Biochemist: This site on a nuclear receptor domain-containing protein from Neoptera mixes greasy helical side chains with polar groups and positively charged loops. A binder has to cover the former while making up for the water it strips from the latter. Ours is a nanobody, numbered sequentially along its chain.

The target sequence is: MGTGDRLLDIPCKVCGDRSSGKHYGIYSCDGCSGFFKRSIHRNRVYTCKAQGDSKGRCPIDKTHRNQCRACRLNKCFQSAMNKDGKF

The starting nanobody is: EVQLLESGGGLVQPGGSLRLSCAASGFSIIRYFMSWVRQAPGKGPEWVSGIINRVDRTYYARSVKGRFTISRDNSKNTLYLQMNSLRAEDTAVYYCARARNYLLAMEDVSAFDYRGQGTLVTVSS

Predicted complex (target, then binder):
């Protein structure tokens, strides 16, 4: 019974990985919830390094979520994450 | 439907201040990246400032940082721009605009899906 007992069959709204519950108002995985927390708490600013029409549109799924922090944070906002956890 | 109504523009001397307002209807500003975009005579549109309302993060173009302050009143669904230390180069029509993707919008104003009719700010002695 490892860490999988705390994981749900409900997908993370940001990346599609298994969620561990609601964090910041949406079902999200520990990775995306932790990323959002650090990004907001530390007031991080990220730049998307993709070229041309891909800029600002990097894929965010379980496999690709770490390849562009700017787009991951943007997906957090688009998925309705907020710092008080309520809507 | 979706409407953005800017107000507060006018004639002001260099060094002066103005406060712009943007009343939004047909949607909630809390769900969008809200911005001010300006267009000076004979120039293309220029993104000025934006806010991600849910996390209260504000962004400014380098040309206005330290002089302009973006804010909002969520209960009135209204966006504001406090403009201080105004310069002749700030003369423009100022538009309130919304976008879902702040990365695209700060780099390319065509990523805004709605804007208002604008309010004219003239800075002249």
């Amino acid at each position: 019974m490892g860490t999988g007992d705390r994981l749900l069959d409900i997908p993370c709204k940001v990346c599609g990985d298994r969620s561990s519950g609601k964090h910041y108002g949406i079902y999200s995985c520990d990775g995306c919830s932790g990323f959002f927390k650090r990004s907001i708490h530390r007031n991080r600013v990220y730049t998307c390094k993709a070229q041309g029409d891909s800029k600002g549109r990097c894929p965010i799924d379980k496999t690709h979520r770490n390849q562009c922090r700017a787009c991951r944070l943007n997906k957090c906002f688009q998925s309705a994450m907020n710092k008080d956890g309520k809507f | 439907e979706v409407q953005l109504l800017e107000s507060g523009g006018g004639l002001v001397q260099p060094g002066g201040s103005l406060r712009l307002s943007c009343a939004a209807s047909g949607f909630s500003i809390i769900r969008y990246f809200m911005s001010w975009v300006r267009q000076a005579p004979g120039k293309g549109p220029e993104w000025v400032s934006g806010i991600i309302n849910r996390v209260d993060r504000t962004y400014y173009a380098r040309s206005v940082k330290g002089r302009f302050t973006i804010s909002r009143d969520n209960s009135k669904n209204t966006l504001y721009l406090q403009m201080n230390s105004l310069r002749a180069e700030d003369t423009a029509v100022y538009y309130c605009a919304r976008a879902r993707n702040y990365l695209l919008a700060m780099e390319d104003v065509s990523a805004f899906d709605y804007r208002g009719q604008g309010t004219l700010v003239t800075v002249s002695s």

Structural biologist: Every structure I describe, and every gain, loss or tie, is computed rather than measured. At the start, the binder's CDR2 loop lies against target F36, I40 and F77, while CDR3 reaches target N74 and the loop around G56. Each step makes substitutions in the reference, meaning the best binder design so far.

Biochemist: Is it true that M106P would leave binding unaffected?

Structural biologist: No, predicted binding drops. Binder M106, in CDR3, has no stable contact with the target, yet the variant cannot be placed reliably. Lost contacts don't explain that; proline may restrict the loop's backbone.

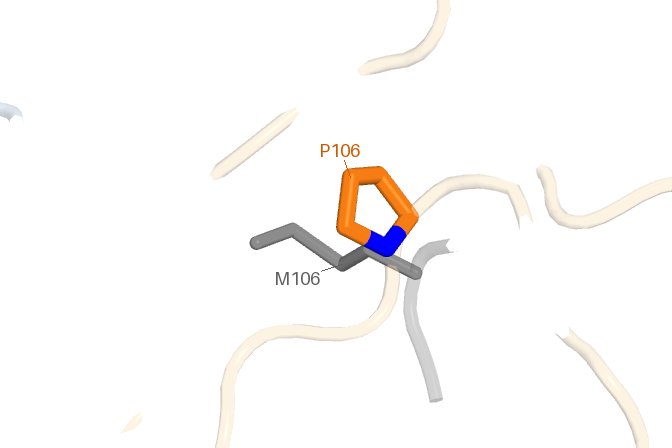
M106P laid onto the earlier pose, with the old side chain gray and the new one orange; target residues, otherwise blue, are too distant to be drawn. Each close-up shows one of several predicted models, with close polar atoms joined by dashes; the text goes by what most predictions agree on, which may be fewer bonds.

Biochemist: True or false: Y102F with L104I strengthens binding.

Structural biologist: False; modelled binding gets weaker. In CDR3, Y102 rests against target N74 and F77, and L104 against target G56 and R57. The pair removes a hydroxyl and moves a branch toward the backbone, but no dependable pose emerges to show which matters.

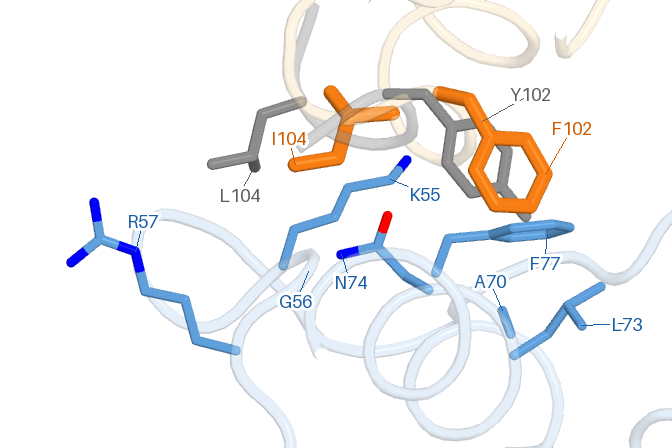
Y102F and L104I, with target G56, R57, N74 and F77.

Biochemist: Would swapping the reference for the L103I and M106P variant improve our hit?

Structural biologist: No, it is a predicted setback. Binder L103 ordinarily fits against target G56, A70, C71 and N74, and the variant's placement is uncertain. Since M106P is unfavorable alone, I can't blame the isoleucine.

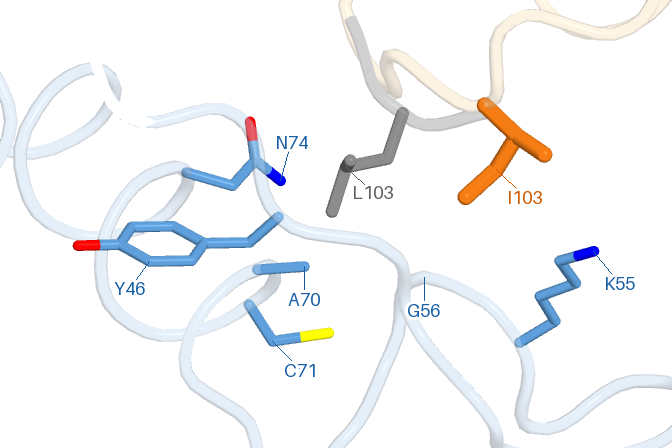
L103I laid onto the earlier pose, with target G56, A70, C71 and N74.

Biochemist: Would R54Y with L103Y leave binding unaffected?

Structural biologist: No, binding is expected to fall. R54, in CDR2, starts against target A80 and F87, while binder L103 meets the helix at target A70 and C71. A bulky ring might fit poorly in either place, but there is no trustworthy pose to check.

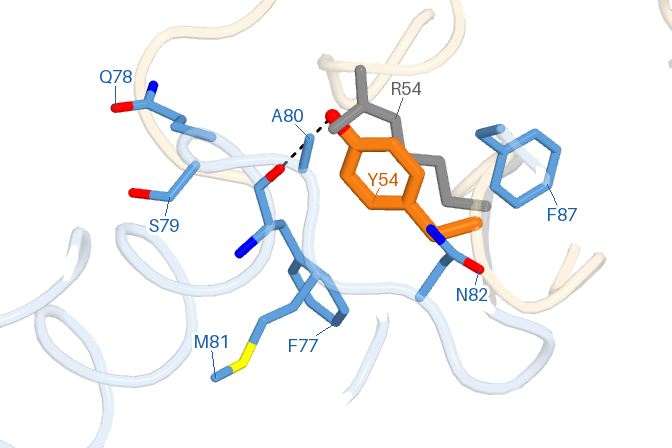
R54Y, with target F77, A80, N82 and F87.

Biochemist: True or false: R57L with E107Y tightens binding.

Structural biologist: False; computed binding weakens. Binder R57 touches target N43 and hydrogen-bonds to the R44 backbone, while binder E107 forms a salt bridge with target K55. The variant has no settled pose, perhaps because leucine's side chain cannot make that hydrogen bond and tyrosine lacks the charge.

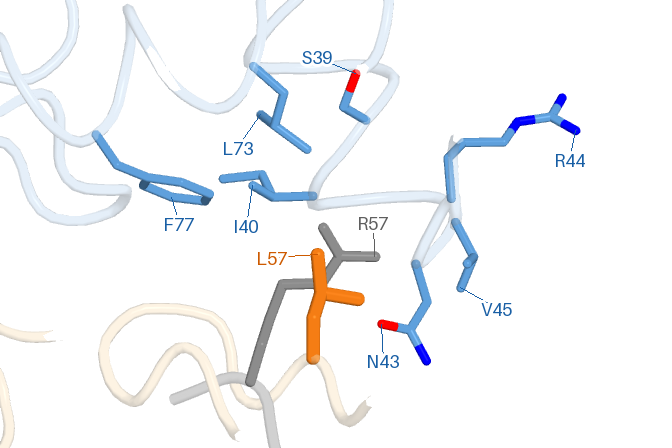
Binder R57L, with target S39, I40, N43 and R44.

Biochemist: Would taking V55W improve our hit?

Structural biologist: Yes, it is a large predicted improvement, and becomes the reference. This CDR2 valine touches target F36, I40 and F77. Tryptophan keeps those, reaches L73 and C76, and hydrogen-bonds to the target's M81 backbone. Its broad indole probably fills the hydrophobic patch better while finding a partner for its NH. Elsewhere, binder F33 now meets target F77, and the backbone of binder Y102 bonds to target N74.

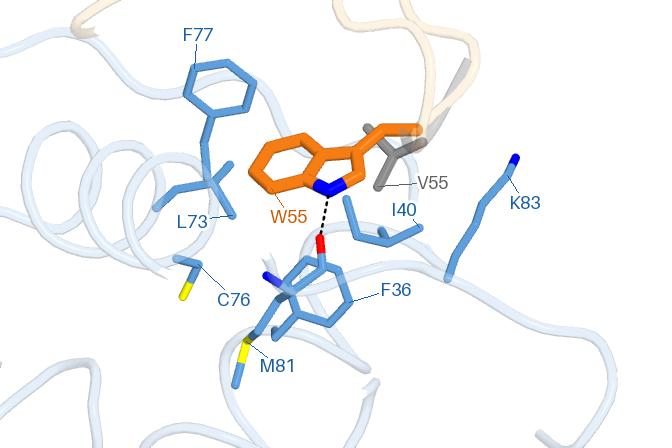
V55W, with target F36, I40, L73, C76, F77 and M81.

Biochemist: Is it true that Y102F alone would make no difference?

Structural biologist: No, predicted binding drops. Phenylalanine keeps the packing against target N74 and F77 and the hydrogen bond from its own backbone, and adds target L73. It loses the hydroxyl's bond to the N74 backbone, which is the likely cost.

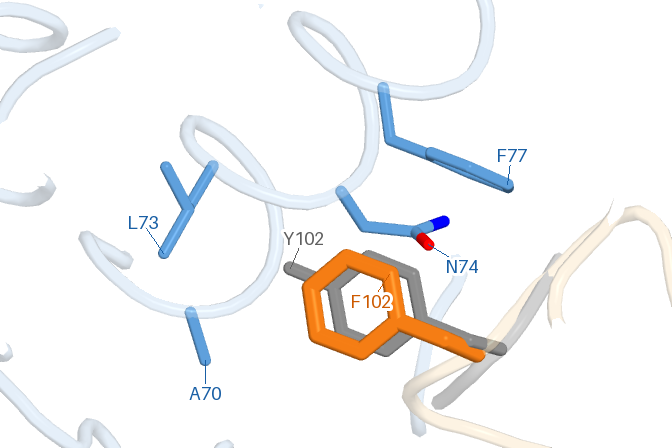
Y102F, with target A70, L73, N74 and F77.

Biochemist: True or false: W55V with R57M strengthens binding.

Structural biologist: False; modelled binding is far weaker, with no reliable pose. Returning to valine gives up the indole's reach, and methionine cannot reproduce arginine's hydrogen bonds to target N43 and the R44 backbone. The reversal probably costs a lot, but methionine's share is unresolved.

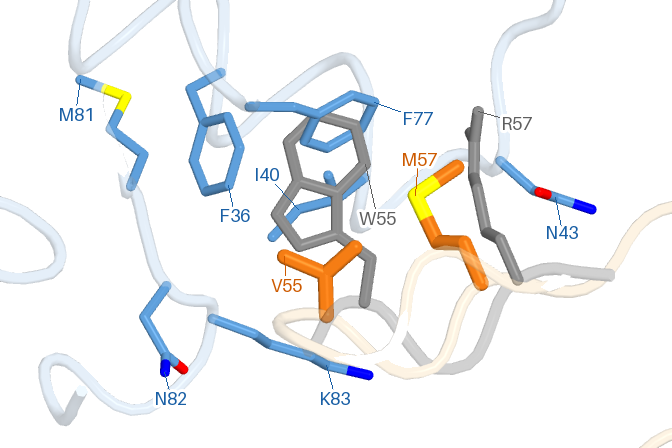
Binder W55V and R57M, with target F36, I40, N43, F77 and M81.

Biochemist: Would Y32L be an upgrade on the reference?

Structural biologist: No, it is predicted to be a lateral change, so we keep tyrosine. Either side chain at this CDR1 position only grazes target F77, leaving little contact to gain or lose.

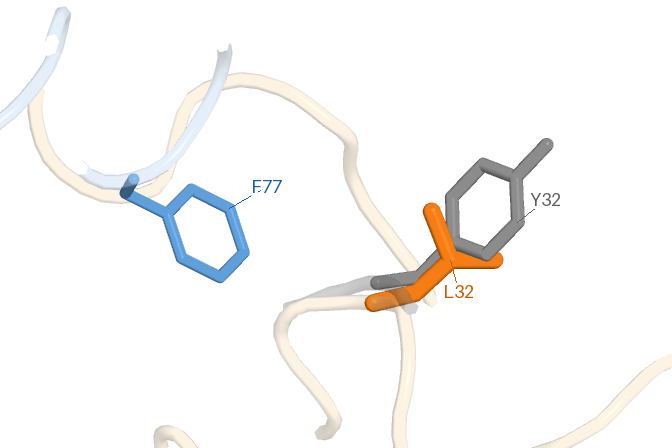
Y32L, with target F77.

Biochemist: Is it true that R54D with E107Y would leave binding unaffected?

Structural biologist: Yes, computed binding is essentially unaffected, and the reference stays. Aspartate keeps contact with target N82, loses A80, and sits near the like charge of D84. Tyrosine lies against target K55, which the glutamate by now only brushes. Binder D56 gains a salt bridge to target K83 and binder R100 bonds to the target's Q78 backbone, while binder L104 leaves target G56. These gains and losses may cancel.

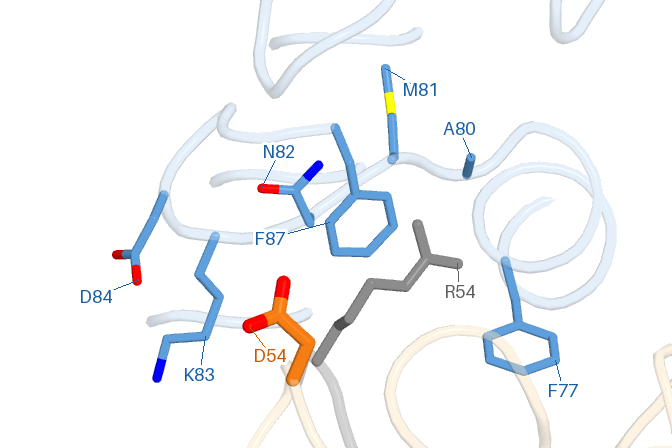
R54D, with target A80, N82, K83 and D84.

Biochemist: True or false: W55M strengthens binding.

Structural biologist: False; binding is expected to weaken. Methionine still covers target F36, I40, L73 and F77, but misses C76 and the M81 backbone bond. Binder R54 picks up contacts with target F77, M81 and K83, apparently without compensating. A flexible hydrophobic chain seems a poor replacement for the indole.

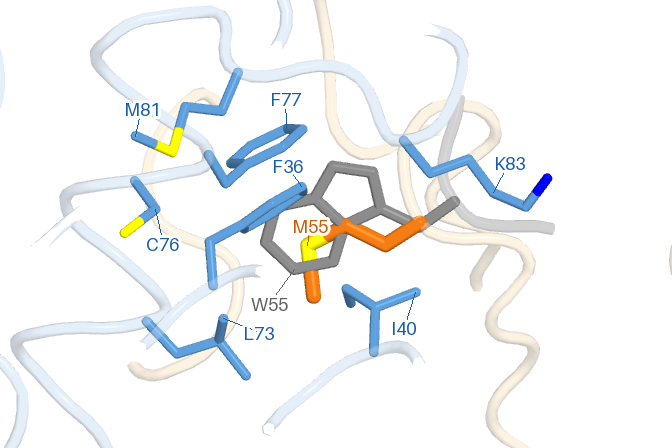
W55M, with target F36, I40, L73, C76, F77 and M81.

Biochemist: Would switching to R31M with Y102M improve our hit?

Structural biologist: No, it is a large predicted setback. In CDR1, R31 skims target F77, and methionine skims F77 and A80. Binder M102 meets target L73, N74 and F77, but lacks tyrosine's ring and hydroxyl bond. Binder R54 again gains target F77, M81 and K83. Losing the hydroxyl fits the Y102F result, though either substitution could add to the damage.

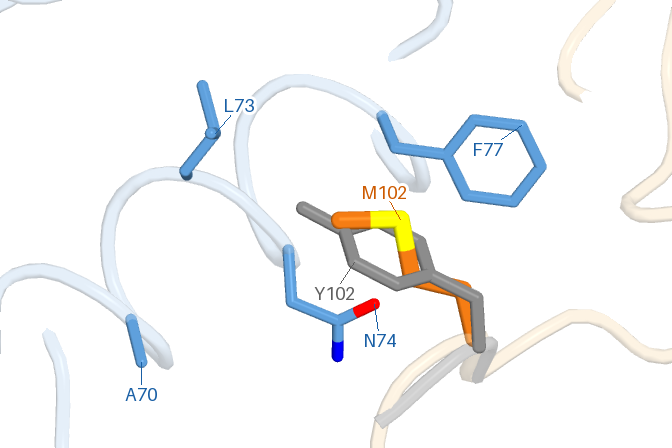
Y102M, with target A70, L73, N74 and F77.

Biochemist: Would binding be the same with F33L?

Structural biologist: No, predicted binding falls sharply. F33, in CDR1, lies against target F77, and with leucine no convincing pose appears. I infer that the contact needs an aromatic ring's size or flat face.

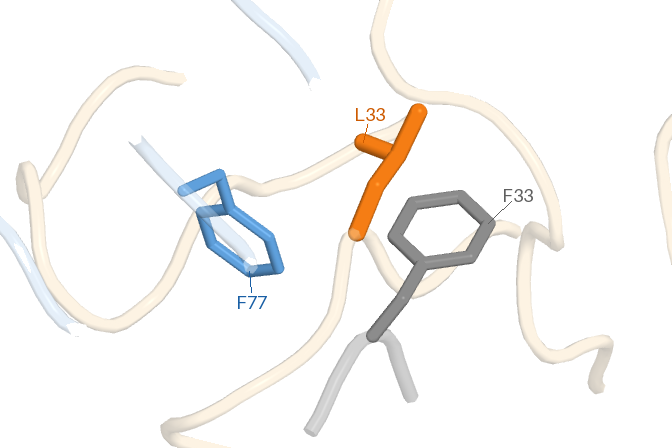
F33L, with target F77.

Biochemist: True or false: N101T strengthens binding.

Structural biologist: False; computed binding is much weaker. N101, in CDR3, hydrogen-bonds to both the target's G56 backbone and N74, bridging loop and helix. The variant's placement is unclear, but the shorter, branched threonine probably cannot span that gap.

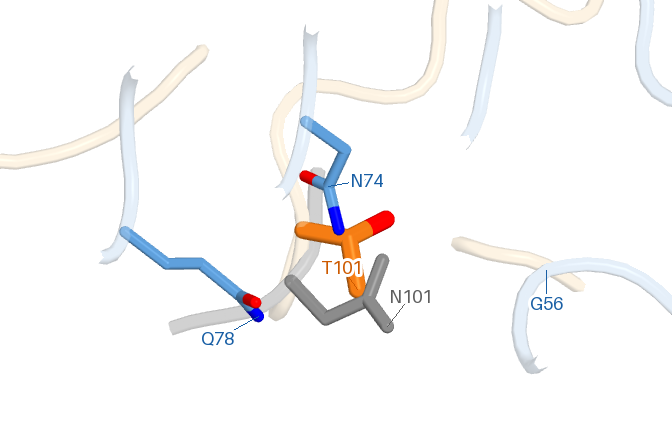
N101T, with target G56, N74 and Q78.

Biochemist: Would trading the reference for the R57Q variant help?

Structural biologist: No, it is a modelled setback. The binder's arginine hydrogen-bonds to target N43 and the R44 backbone, whereas glutamine scarcely reaches I40 and N43. Binder R54 gains a bond to the target's M81 backbone, but arginine's length or charge seems to matter more.

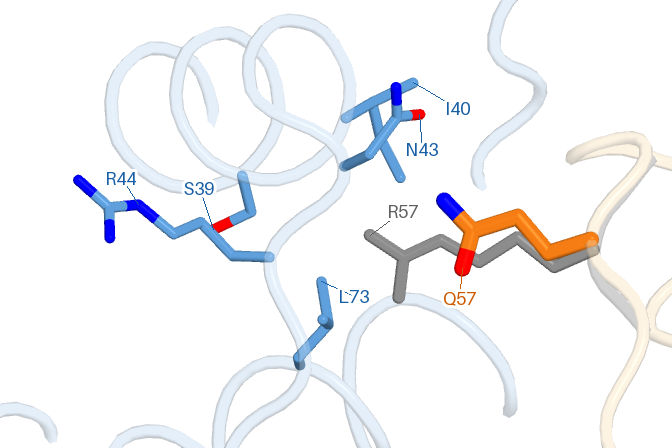
Binder R57Q, with target S39, I40, N43 and R44.

Biochemist: Is it true that Y32R would leave binding unaffected?

Structural biologist: No, binding is expected to drop steeply, and the pose becomes uncertain. Tyrosine's glancing contact with target F77 doesn't explain this. Since leucine is tolerated, the position may need an uncharged, largely hydrophobic side chain to support CDR1.

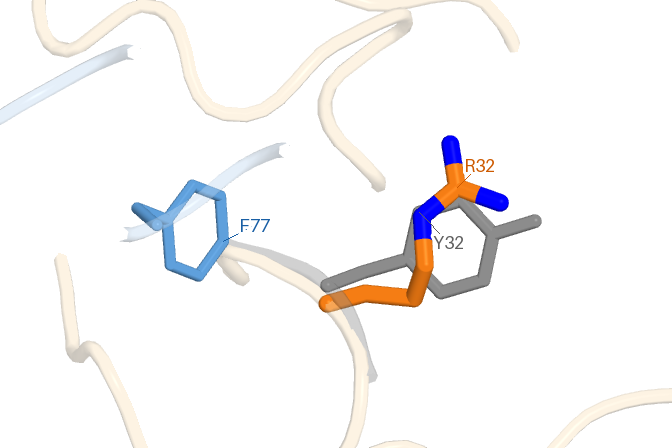
Y32R laid onto the earlier pose, with target F77.

Biochemist: True or false: L104R strengthens binding.

Structural biologist: False; predicted binding is essentially unchanged, so leucine stays. Arginine preserves the packing against target G56 and R57 and adds a bond to the K55 backbone. Binder R57 and E107 also settle against target N43 and K55, respectively. Repulsion between the new arginine and target R57 may offset those gains.

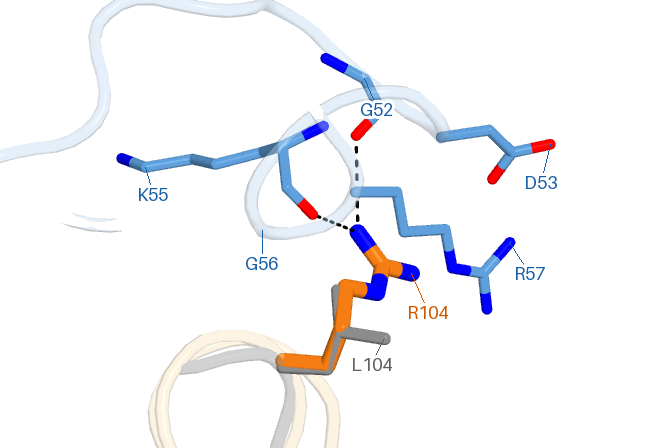
L104R, with target K55, G56 and R57.

Biochemist: Would swapping the reference for N53I with R54L improve our hit?

Structural biologist: Yes, it is a predicted improvement, and both CDR2 substitutions join the reference. Position 53 has no lasting target contact before or after. Leucine at 54 keeps target N82 but gives up arginine's packing and hydrogen bond at A80. The contacts don't explain the gain. Loop shape or a lower cost of shedding water might, and neither substitution can take the credit alone.

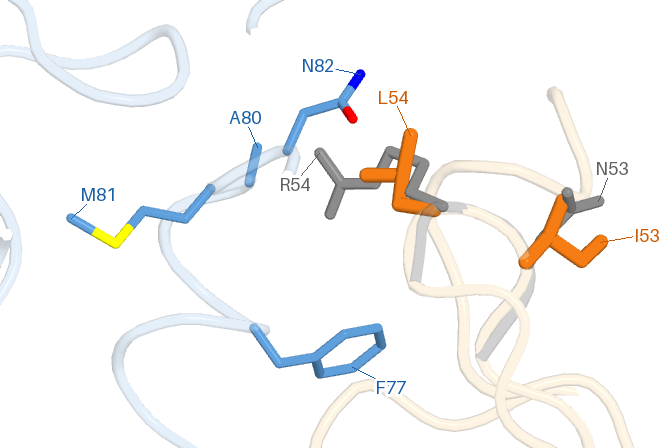
N53I and R54L, with target F77, A80, M81 and N82.

Biochemist: Would R31I with W55E leave binding as it is?

Structural biologist: No, modelled binding drops a long way. Position 31 trades faint contacts with target F77 and A80 for packing against F87. Glutamate at 55 keeps target I40 and F77 and gains N82 and K83, with a salt bridge and backbone bond to the latter, but loses F36, L73, C76 and the M81 bond. Binder R57 gains target F77 as binder F33 loses it, and binder R57 and Y102 lose bonds to target S39 and N74, respectively. Uncovering the hydrophobic patch is the likely cost, although R31I may contribute.

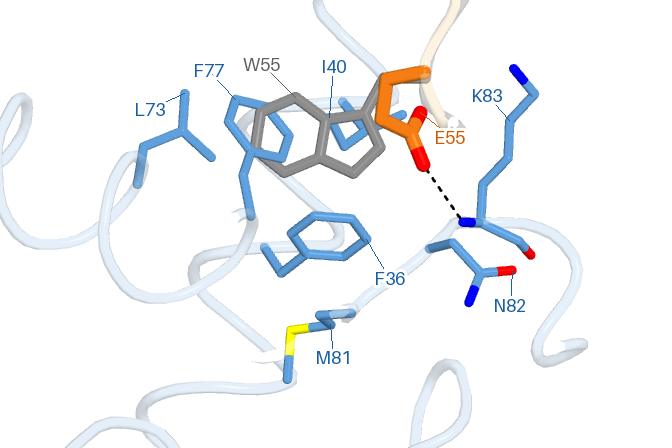
W55E, with target F36, I40, L73, F77, N82 and K83.

Biochemist: Which design comes out best overall?

Structural biologist: The one carrying N53I, R54L and V55W. It has a confidently modelled interface and is predicted to bind far better than the start.

Its sequence is: EVQLLESGGGLVQPGGSLRLSCAASGFSIIRYFMSWVRQAPGKGPEWVSGIIILWDRTYYARSVKGRFTISRDNSKNTLYLQMNSLRAEDTAVYYCARARNYLLAMEDVSAFDYRGQGTLVTVSS

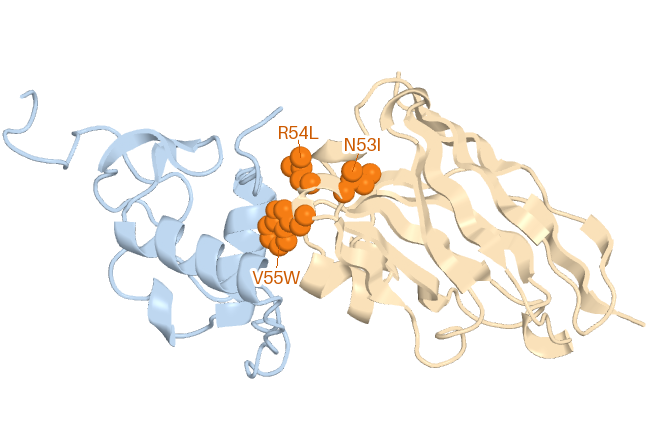
The whole final complex, with the target pale blue, the binder pale orange and the side chains that differ from the start as orange spheres.

Biochemist: So what does this target want from a binder?

Structural biologist: The predictions favor an aromatic core. Tryptophan at binder position 55 covers target F36, I40, L73, C76 and F77 and bonds to the M81 backbone, while binder F33, I52 and Y102 gather around target F77. Phenylalanine is preferred to leucine at 33, and tyrosine to phenylalanine at 102, although the hydroxyl's bond is not evident in the final model.

Around that core they favor polar side chains with the right reach: binder N101 bridging target G56 and N74, and binder R57 bonding to the backbone at target S39 and R44. Binder L103 covers target A70 and C71, though it is never changed alone. Isoleucine and leucine are favored as a pair at binder positions 53 and 54, and 104 accepts leucine or arginine.

They argue against a smaller or charged side chain at 55, shorter ones at 57 and 101, arginine at 32 and proline at 106. Extra contacts at the rim bring no predicted benefit when they come with a nearby like charge or a less well covered core.